Reading a nanobody interface with a YlxR family protein

The target, a YlxR family protein from Mycoplasmatota: MKKYTRKCIVDQKIYPVEDLIRFTYSSDKLIIDKFFDKKIGGRGAYIFADYDKIQYAIKKRLFNRAFKTKIPANTYQNLANEVEIIWKKPKSESQM

The starting binder, a nanobody of 119 residues: EVQLVESGGGLVQAGGSLRLSCAASGFTSGIHSTGWYRQAPGKQRVVVASILNEVNTNYANSVKGRFTISRDNAKNTVYLQMNSLKPEDTAVYYCARRSLFFVGSPNSWGQGTQVTVSS

Folding the sequences together gives this model.
């Protein structure tokens, strides 16, 4: 089957899309495409599914260059809050 | 809808090794993690290990250093390599999937495979 790949905007490496998180930007909202098989149209920016890489992109405002626009600080903060909910759970498994 | 099938269980002496396989068929949307869970007799089902990708794995403290979770995306299969097995590892082992983006219990489970470790 045909394997789709994209470049991660943080490390510039190429990954299969199933290892990448797709981000879109529309109407001052920076959105994680959680249902990748139901495509949200428009330009996408891709990051390897790793907390440190996503935090680096937020800290360095890498989405500004990826979407060729100045994204407001509160939009970055909203994304950062969502990333904390998804990634940095106090404990993800009961016995771990 | 995805279907998960575990294999590789069996009877093994303490100190021995087994490799469990979790083969997925069907469709799963989005980024997901796959985990191995086990249920010993009279106990609750607990997580043993999980994998999102090669740099994002987690292990229960009781199995760290002995068990290794890995994946082969070409085969749509996740493995649990179990070394230095102890009688306490005796359980039914299940694989399960959960979406990265949605908190909660796993939403797809296999039927389980028995692992029995004799002294």
């Amino acid at each position: 089957m045909k394997k789709y790949t994209r470049k991660c905007i943080v490390d510039q490496k190429i990954y299969p899309v199933e290892d990448l998180i797709r981000f879109t930007y529309s109407s001052d909202k920076l959105i994680i495409d959680k249902f990748f098989d139901k495509k949200i149209g428009g330009r996408g920016a891709y990051i390897f599914a790793d907390y440190d890489k996503i935090q680096y992109a937020i800290k360095k405002r890498l989405f500004n260059r990826a979407f060729k626009t100045k994204i407001p600080a509160n939009t970055y903060q909203n994304l950062a809050n969502e990333v904390e909910i998804i990634w940095k759970k106090p404990k993800s498994e009961s016995q771990m | 809808e995805v279907q998960l099938v575990e294999s590789g269980g069996g009877l093994v002496q303490a100190g021995g090794s087994l490799r469990l396989s979790c083969a997925a068929s069907g469709f799963t949307s989005g980024i997901h993690s796959t985990g191995w869970y086990r249920q010993a007799p009279g106990k609750q089902r607990v997580v043993v290990a999980s994998i999102l990708n090669e740099v994002n794995t987690n292990y229960a403290n009781s199995v760290k250093g002995r068990f290794t979770i890995s994946r082969d995306n070409a085969k749509n299969t996740v493995y649990l390599q179990m070394n230095s097995l102890k009688p306490e590892d005796t359980a039914v082992y299940y694989c399960a999937r959960r979406s990265l983006f949605f908190v909660g219990s796993p939403n797809s489970w296999g039927q389980g495979t028995q692992v029995t470790v004799s002294s």

The site combines the target's strand residues I21, I32 and F48, loop residues K34, F35 and A49, and helical residues including D19, D37, I86 and W87. At the start, the binder's CDR1 loop meets target I21 and D37, CDR2 meets F48, A49 and W87, and CDR3 reaches from K34 and F35 across to I86 and W87. In the framework, binder R71 forms a salt bridge with target D19.

All structures and binding outcomes here come from a structure prediction model, and none is measured. Residues are numbered sequentially along each chain, without an antibody numbering scheme. Each trial mutates the best binder so far, called the baseline, and is ranked against it.

Trial 1. What does I31P do in CDR1? Prediction: it comes out ahead and becomes the baseline. The isoleucine rests against target I21, whereas the proline, in a shifted pose, meets target L20, I21 and A49. Proline is compact and restricts the backbone, so it may hold the loop in a shape that suits this nonpolar patch.

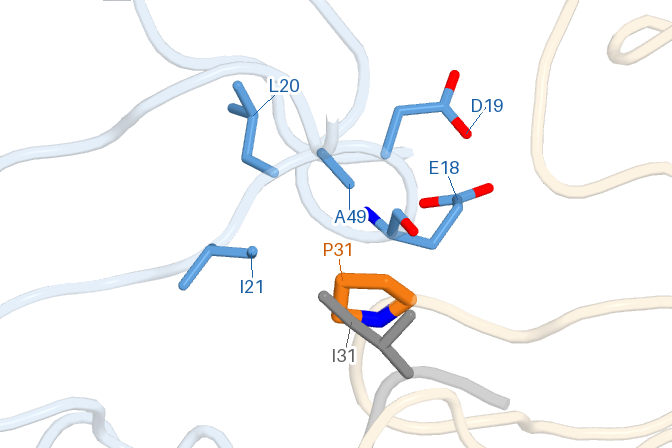
I31P near target L20, I21 and A49, with the old side chain in gray, the new one in orange and the target's residues in blue. The close-ups each come from a single predicted structure, whose polar contacts are dashed; the text counts only contacts that most of the models share.

Trial 2. How does F101L, in CDR3, compare? Prediction: computed binding goes up, and the mutation is kept. Leucine touches target I21, I32, K34 and I86, just as phenylalanine does, but the pose moves. Binder S29 and the backbone of G30 gain hydrogen bonds to target D37, and binder L52 reaches target A49. Meanwhile binder P31 leaves target L20 and I21, and binder L100 also leaves I21. The smaller side chain may let the whole nanobody settle differently.

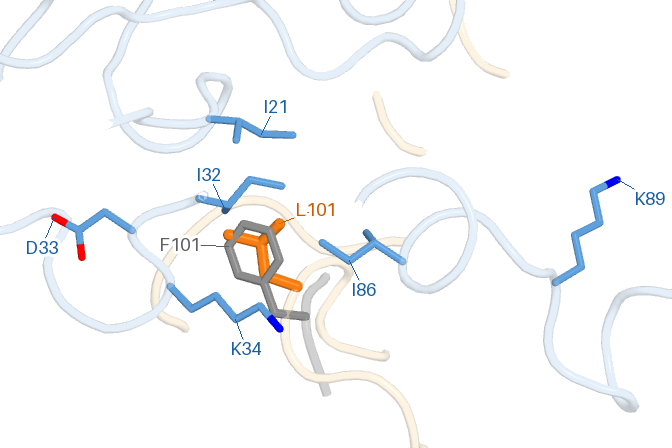
F101L among target I21, I32, K34 and I86.

Trial 3. What about L52Y/F102V, spanning CDR2 and CDR3? Prediction: the pair comes out far behind. In the baseline, binder L52 lies against target A49 and binder F102 against target K34 and F35. The variant cannot be placed reliably on the target. Tyrosine may crowd the first spot, or valine may fall short of the second, but the two effects cannot be separated.

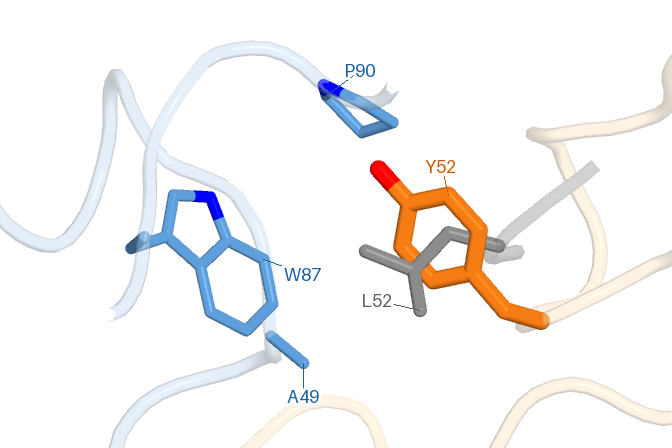
L52Y beside target A49, W87 and P90.

Trial 4. Where does P31N, in CDR1, leave the design? Prediction: computed binding drops sharply, so proline stays. Binder P31 contacts target A49, while the asparagine variant has no dependable pose. Asparagine is more polar than either isoleucine or proline and lacks proline's backbone restraint, which suggests that this position does best with something both nonpolar and rigid.

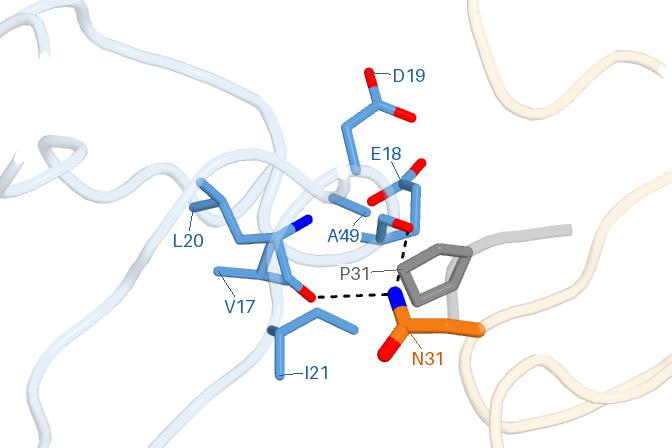
P31N near target L20, I21 and A49.

Trial 5. What follows from N53S in CDR2? Prediction: it is very harmful and is dropped. Binder N53 leans on target F48 and forms a hydrogen bond to the backbone of target A49. With serine, the placement of the binder becomes uncertain. Serine can also form hydrogen bonds, but it may be too short to reach that backbone while covering the neighboring ring.

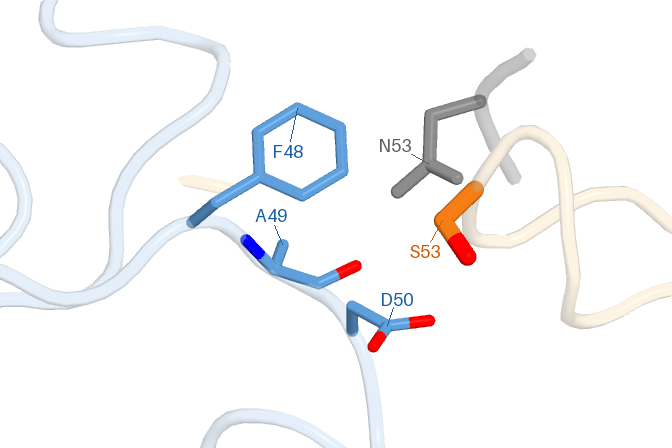
N53S beside target F48, A49 and D50.

Trial 6. How does the design respond to S105E in CDR3? Prediction: the mutation is helpful and joins the baseline. Serine has no lasting contact with the target. Glutamate lies along target P90, K91 and S92, forming hydrogen bonds to the backbones of K91 and S92 and to the S92 side chain. Here a target loop runs into a helix, and exposed backbone NH groups at a helix start are natural partners for a carboxylate, which plausibly explains the gain.

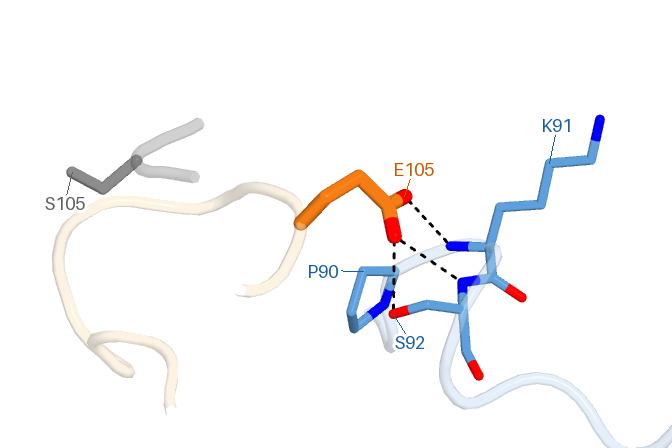
S105E at target P90, K91 and S92, with the old binder laid onto the new pose.

Trial 7. And P106K, next door in CDR3? Prediction: it falls far behind the baseline. Binder P106 only grazes target S92, yet the lysine variant yields no trustworthy complex. So light a contact does not explain the loss. One possibility is that proline shapes the loop and keeps binder E105 aimed at its partners.

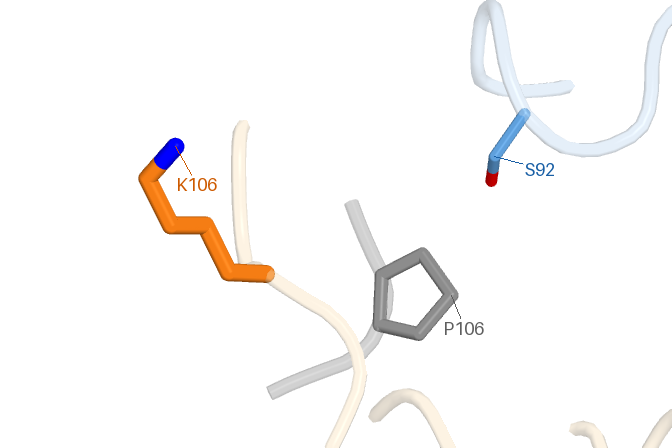
P106K near target S92, with the variant laid onto the earlier design's pose.

Trial 8. What does an aromatic ring do in CDR2, through N53Y? Prediction: computed binding goes down steeply, and asparagine remains. No reliable pose replaces the one in which binder N53 meets target F48 and bonds to the A49 backbone. Tyrosine could in principle pair with a phenylalanine ring, but its hydroxyl sits much farther out than asparagine's amide. With serine also losing, the position seems to need a polar group at a particular reach.

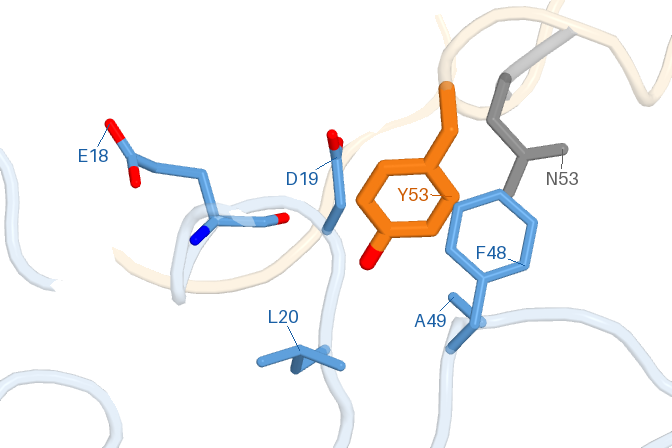
N53Y near target D19, F48 and A49, with the variant laid onto the earlier design's pose.

Trial 9. What comes of S29N/V103P, in CDR1 and CDR3? Prediction: the pair comes out ahead, and both mutations carry forward. Binder S29 has a hydrogen bond to target D37, which N29 merely brushes. Proline at 103 meets target I85 and I86 as valine does, and binder L101 loses touch with target I32. These contacts do not account for the gain. Proline may stiffen CDR3 usefully, but neither mutation can be credited alone.

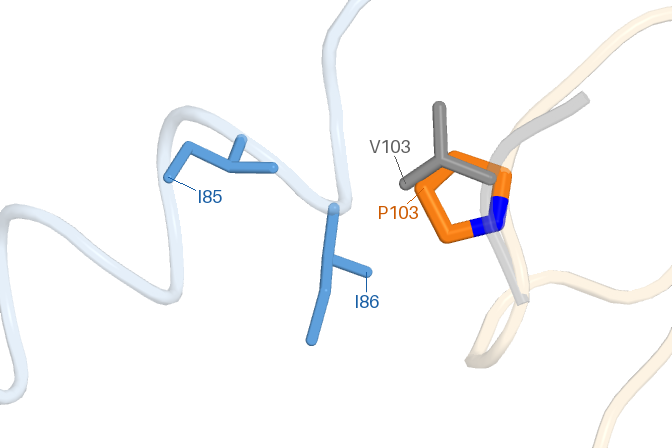
V103P beside target I85 and I86.

Trial 10. How does N29R/G30K, adding positive charge to CDR1, fare? Prediction: it is strongly harmful and is set aside. In the baseline, binder N29 skims target D37, and binder G30 skims target E18 and F36. Despite those nearby acids, the variant finds no convincing position on the target. The long side chains may not fit, or the loop may need glycine's backbone freedom; the pair leaves this open.

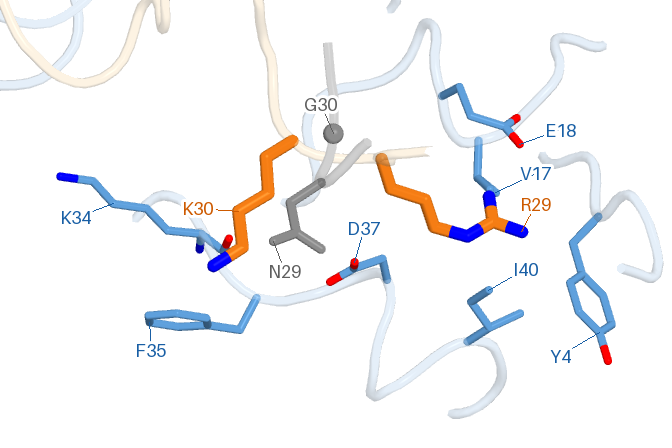
N29R/G30K near target E18, K34, F35 and D37, with the variant laid onto the earlier design's pose.

Trial 11. What is the effect of L100W in CDR3? Prediction: the variant lands far behind. Leucine sits against target I86 and W87. Tryptophan gives up I86, spreads over target I21, A49, D50, I54 and W87, and adds a hydrogen bond from its backbone to W87, while binder P31 regains target L20. A wider footprint therefore need not rank higher. Perhaps accommodating the large ring disturbs how CDR3 sits on the helix.

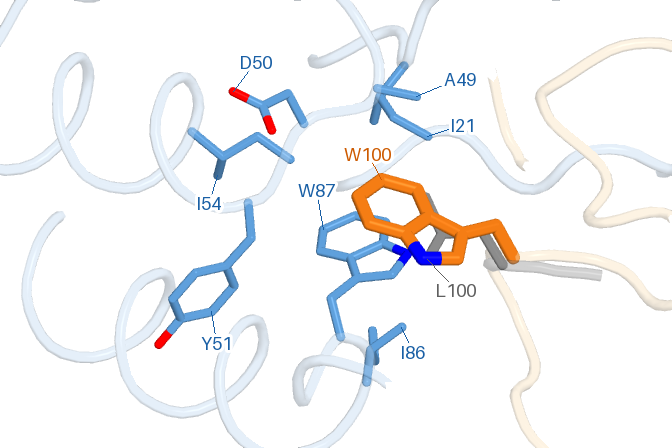
L100W among target I21, A49, D50, I54, I86 and W87.

Trial 12. What happens with E105H in CDR3? Prediction: computed binding goes far down, so glutamate is retained. Binder E105 contacts target P90 and K91 and forms hydrogen bonds with K91 and S92, whereas the histidine variant has no well-defined pose. Both histidine and serine are polar and both trail glutamate, which points to its reach and negative charge as the useful features.

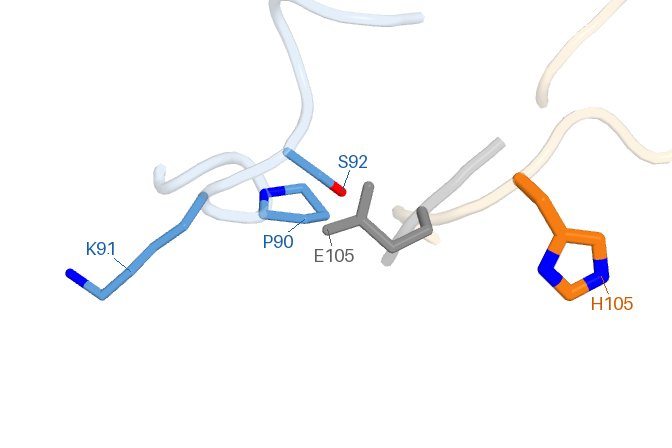
E105H beside target P90, K91 and S92.

Trial 13. Where does N29S/L100F, in CDR1 and CDR3, rank? Prediction: it comes out far behind, and neither mutation is kept. Position 29 trades a faint contact with target D37 for faint ones with F35 and F36. Phenylalanine at 100 keeps leucine's partners, target I86 and W87, and adds I21, while binder P31 picks up target L20. The contacts offer no clear cause, and this trial alone cannot assign the loss to either mutation.

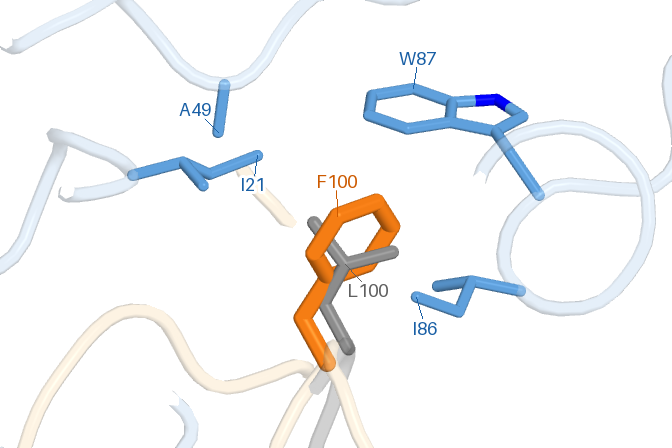
L100F among target I21, A49, I86 and W87.

Trial 14. What about N58D/R98K, in CDR2 and CDR3? Prediction: together they are very harmful. In the baseline, binder N58 touches target M96, and binder R98 lies against target P90 and forms a salt bridge with target E93. The variant's binding position is unresolved. Aspartate puts a charge beside a nonpolar methionine, and lysine keeps arginine's charge but lacks its reach and flat bonding group. Either change, or both, could be responsible.

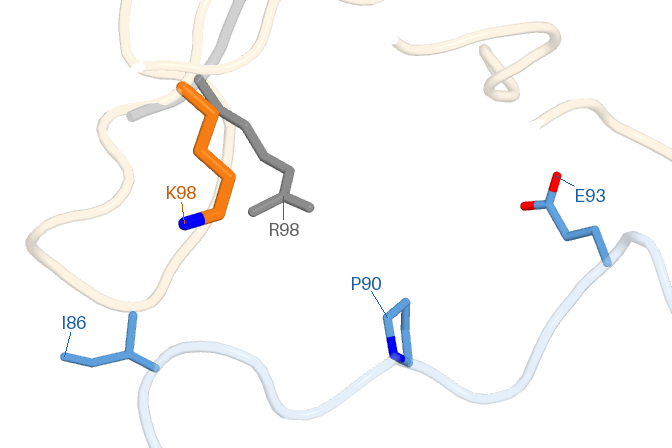
R98K near target I86, P90 and E93.

Trial 15. How does F102D play out in CDR3? Prediction: computed binding goes down, and phenylalanine stays. Its ring covers target K34 and F35, while aspartate holds no consistent contact, even with that lysine available. Binder P31 gains target L20 and binder L101 gains target I32 and I86, without making up the difference. This target loop appears to favor a broad nonpolar surface over an opposite charge.

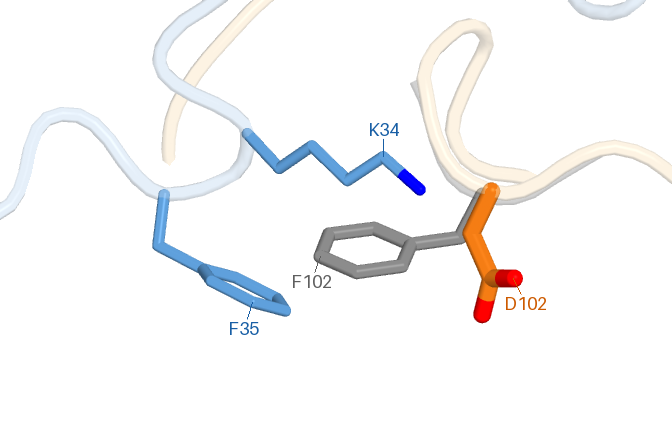
F102D beside target K34 and F35.

Trial 16. What does N58L change in CDR2? Prediction: it comes out behind and is not kept. Leucine touches target M96 just as asparagine does, and binder P31 adds target L20. A hydrophobic side chain would seem a good match for methionine, so the contacts leave this result unexplained.

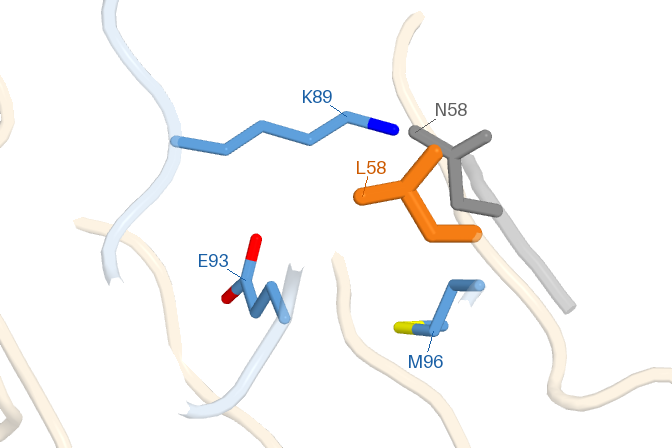
N58L near target K89, E93 and M96.

Trial 17. What does L100F do by itself in CDR3? Prediction: it is strongly harmful, and leucine remains. Phenylalanine keeps target W87 but exchanges I86 for I21 and A49. Binder P31 gains target L20, but binder Y37 loses its contact and hydrogen bond with target S92, and binder N56 loses its hydrogen bond to target D50. L100F is thus enough for a large predicted loss without N29S. Every aromatic variant at this position trails leucine, whether or not it keeps I86, suggesting that extra bulk unsettles the wider fit.

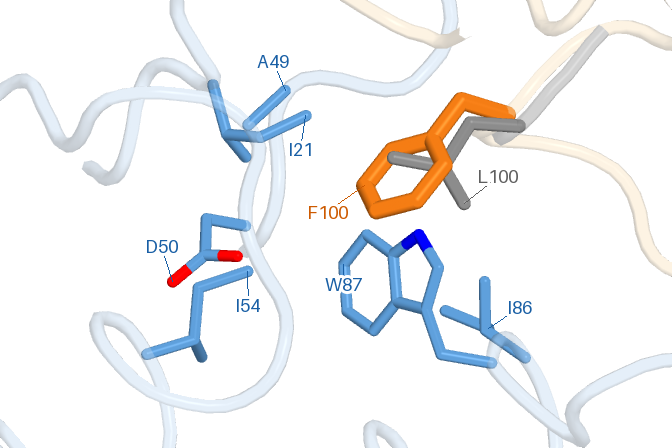
L100F among target I21, A49, D50, I86 and W87.

The best design of the series carries S29N/I31P/F101L/V103P/S105E. It comes out far ahead of the start in the prediction, and its interface is modelled with confidence.

Its sequence: EVQLVESGGGLVQAGGSLRLSCAASGFTNGPHSTGWYRQAPGKQRVVVASILNEVNTNYANSVKGRFTISRDNAKNTVYLQMNSLKPEDTAVYYCARRSLLFPGEPNSWGQGTQVTVSS

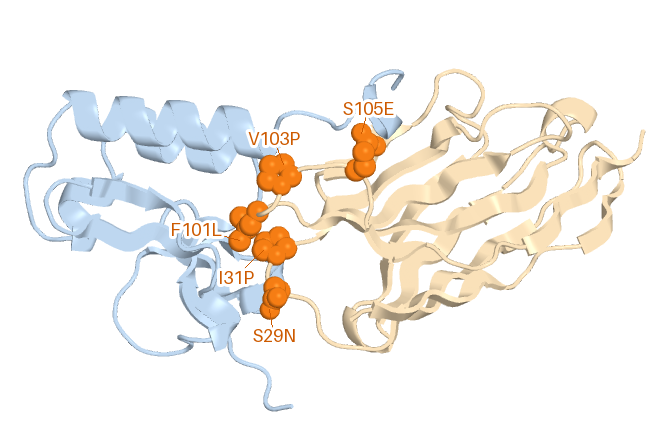
The whole final complex, with the target in pale blue, the binder in pale orange and the side chains that differ from the start as orange spheres.

So what does this target want from a binder? In CDR3, the predictions favor a nonpolar stretch with closely matched sizes: leucine at 100 against target I86 and W87, leucine at 101 against target I21 and K34, and phenylalanine at 102 over target K34 and F35. Proline at 103 covers target I85 and I86, though its benefit is seen only together with S29N. They also favor glutamate at 105 for the backbone of target K91 and S92, with proline kept at 106.

Elsewhere, the predictions favor a compact proline at 31, an asparagine at 53 that reaches the backbone of target A49, and asparagine over leucine at 58. The modelled interface also includes salt bridges from binder R71 to target D19 and from binder R98 to target E93, and hydrogen bonds from binder Y37 to target S92 and from binder N56 to target D50, although no trial isolates these residues.

The single mutations to avoid, on these predictions, are aromatic rings at 100, aspartate at 102, serine or tyrosine at 53, histidine at 105, asparagine at 31 and lysine at 106. The pairs L52Y/F102V, N29R/G30K and N58D/R98K also rank poorly. Across the series, fit and well-placed polar groups appear to count for more than a wider footprint or an opposite charge that is merely nearby.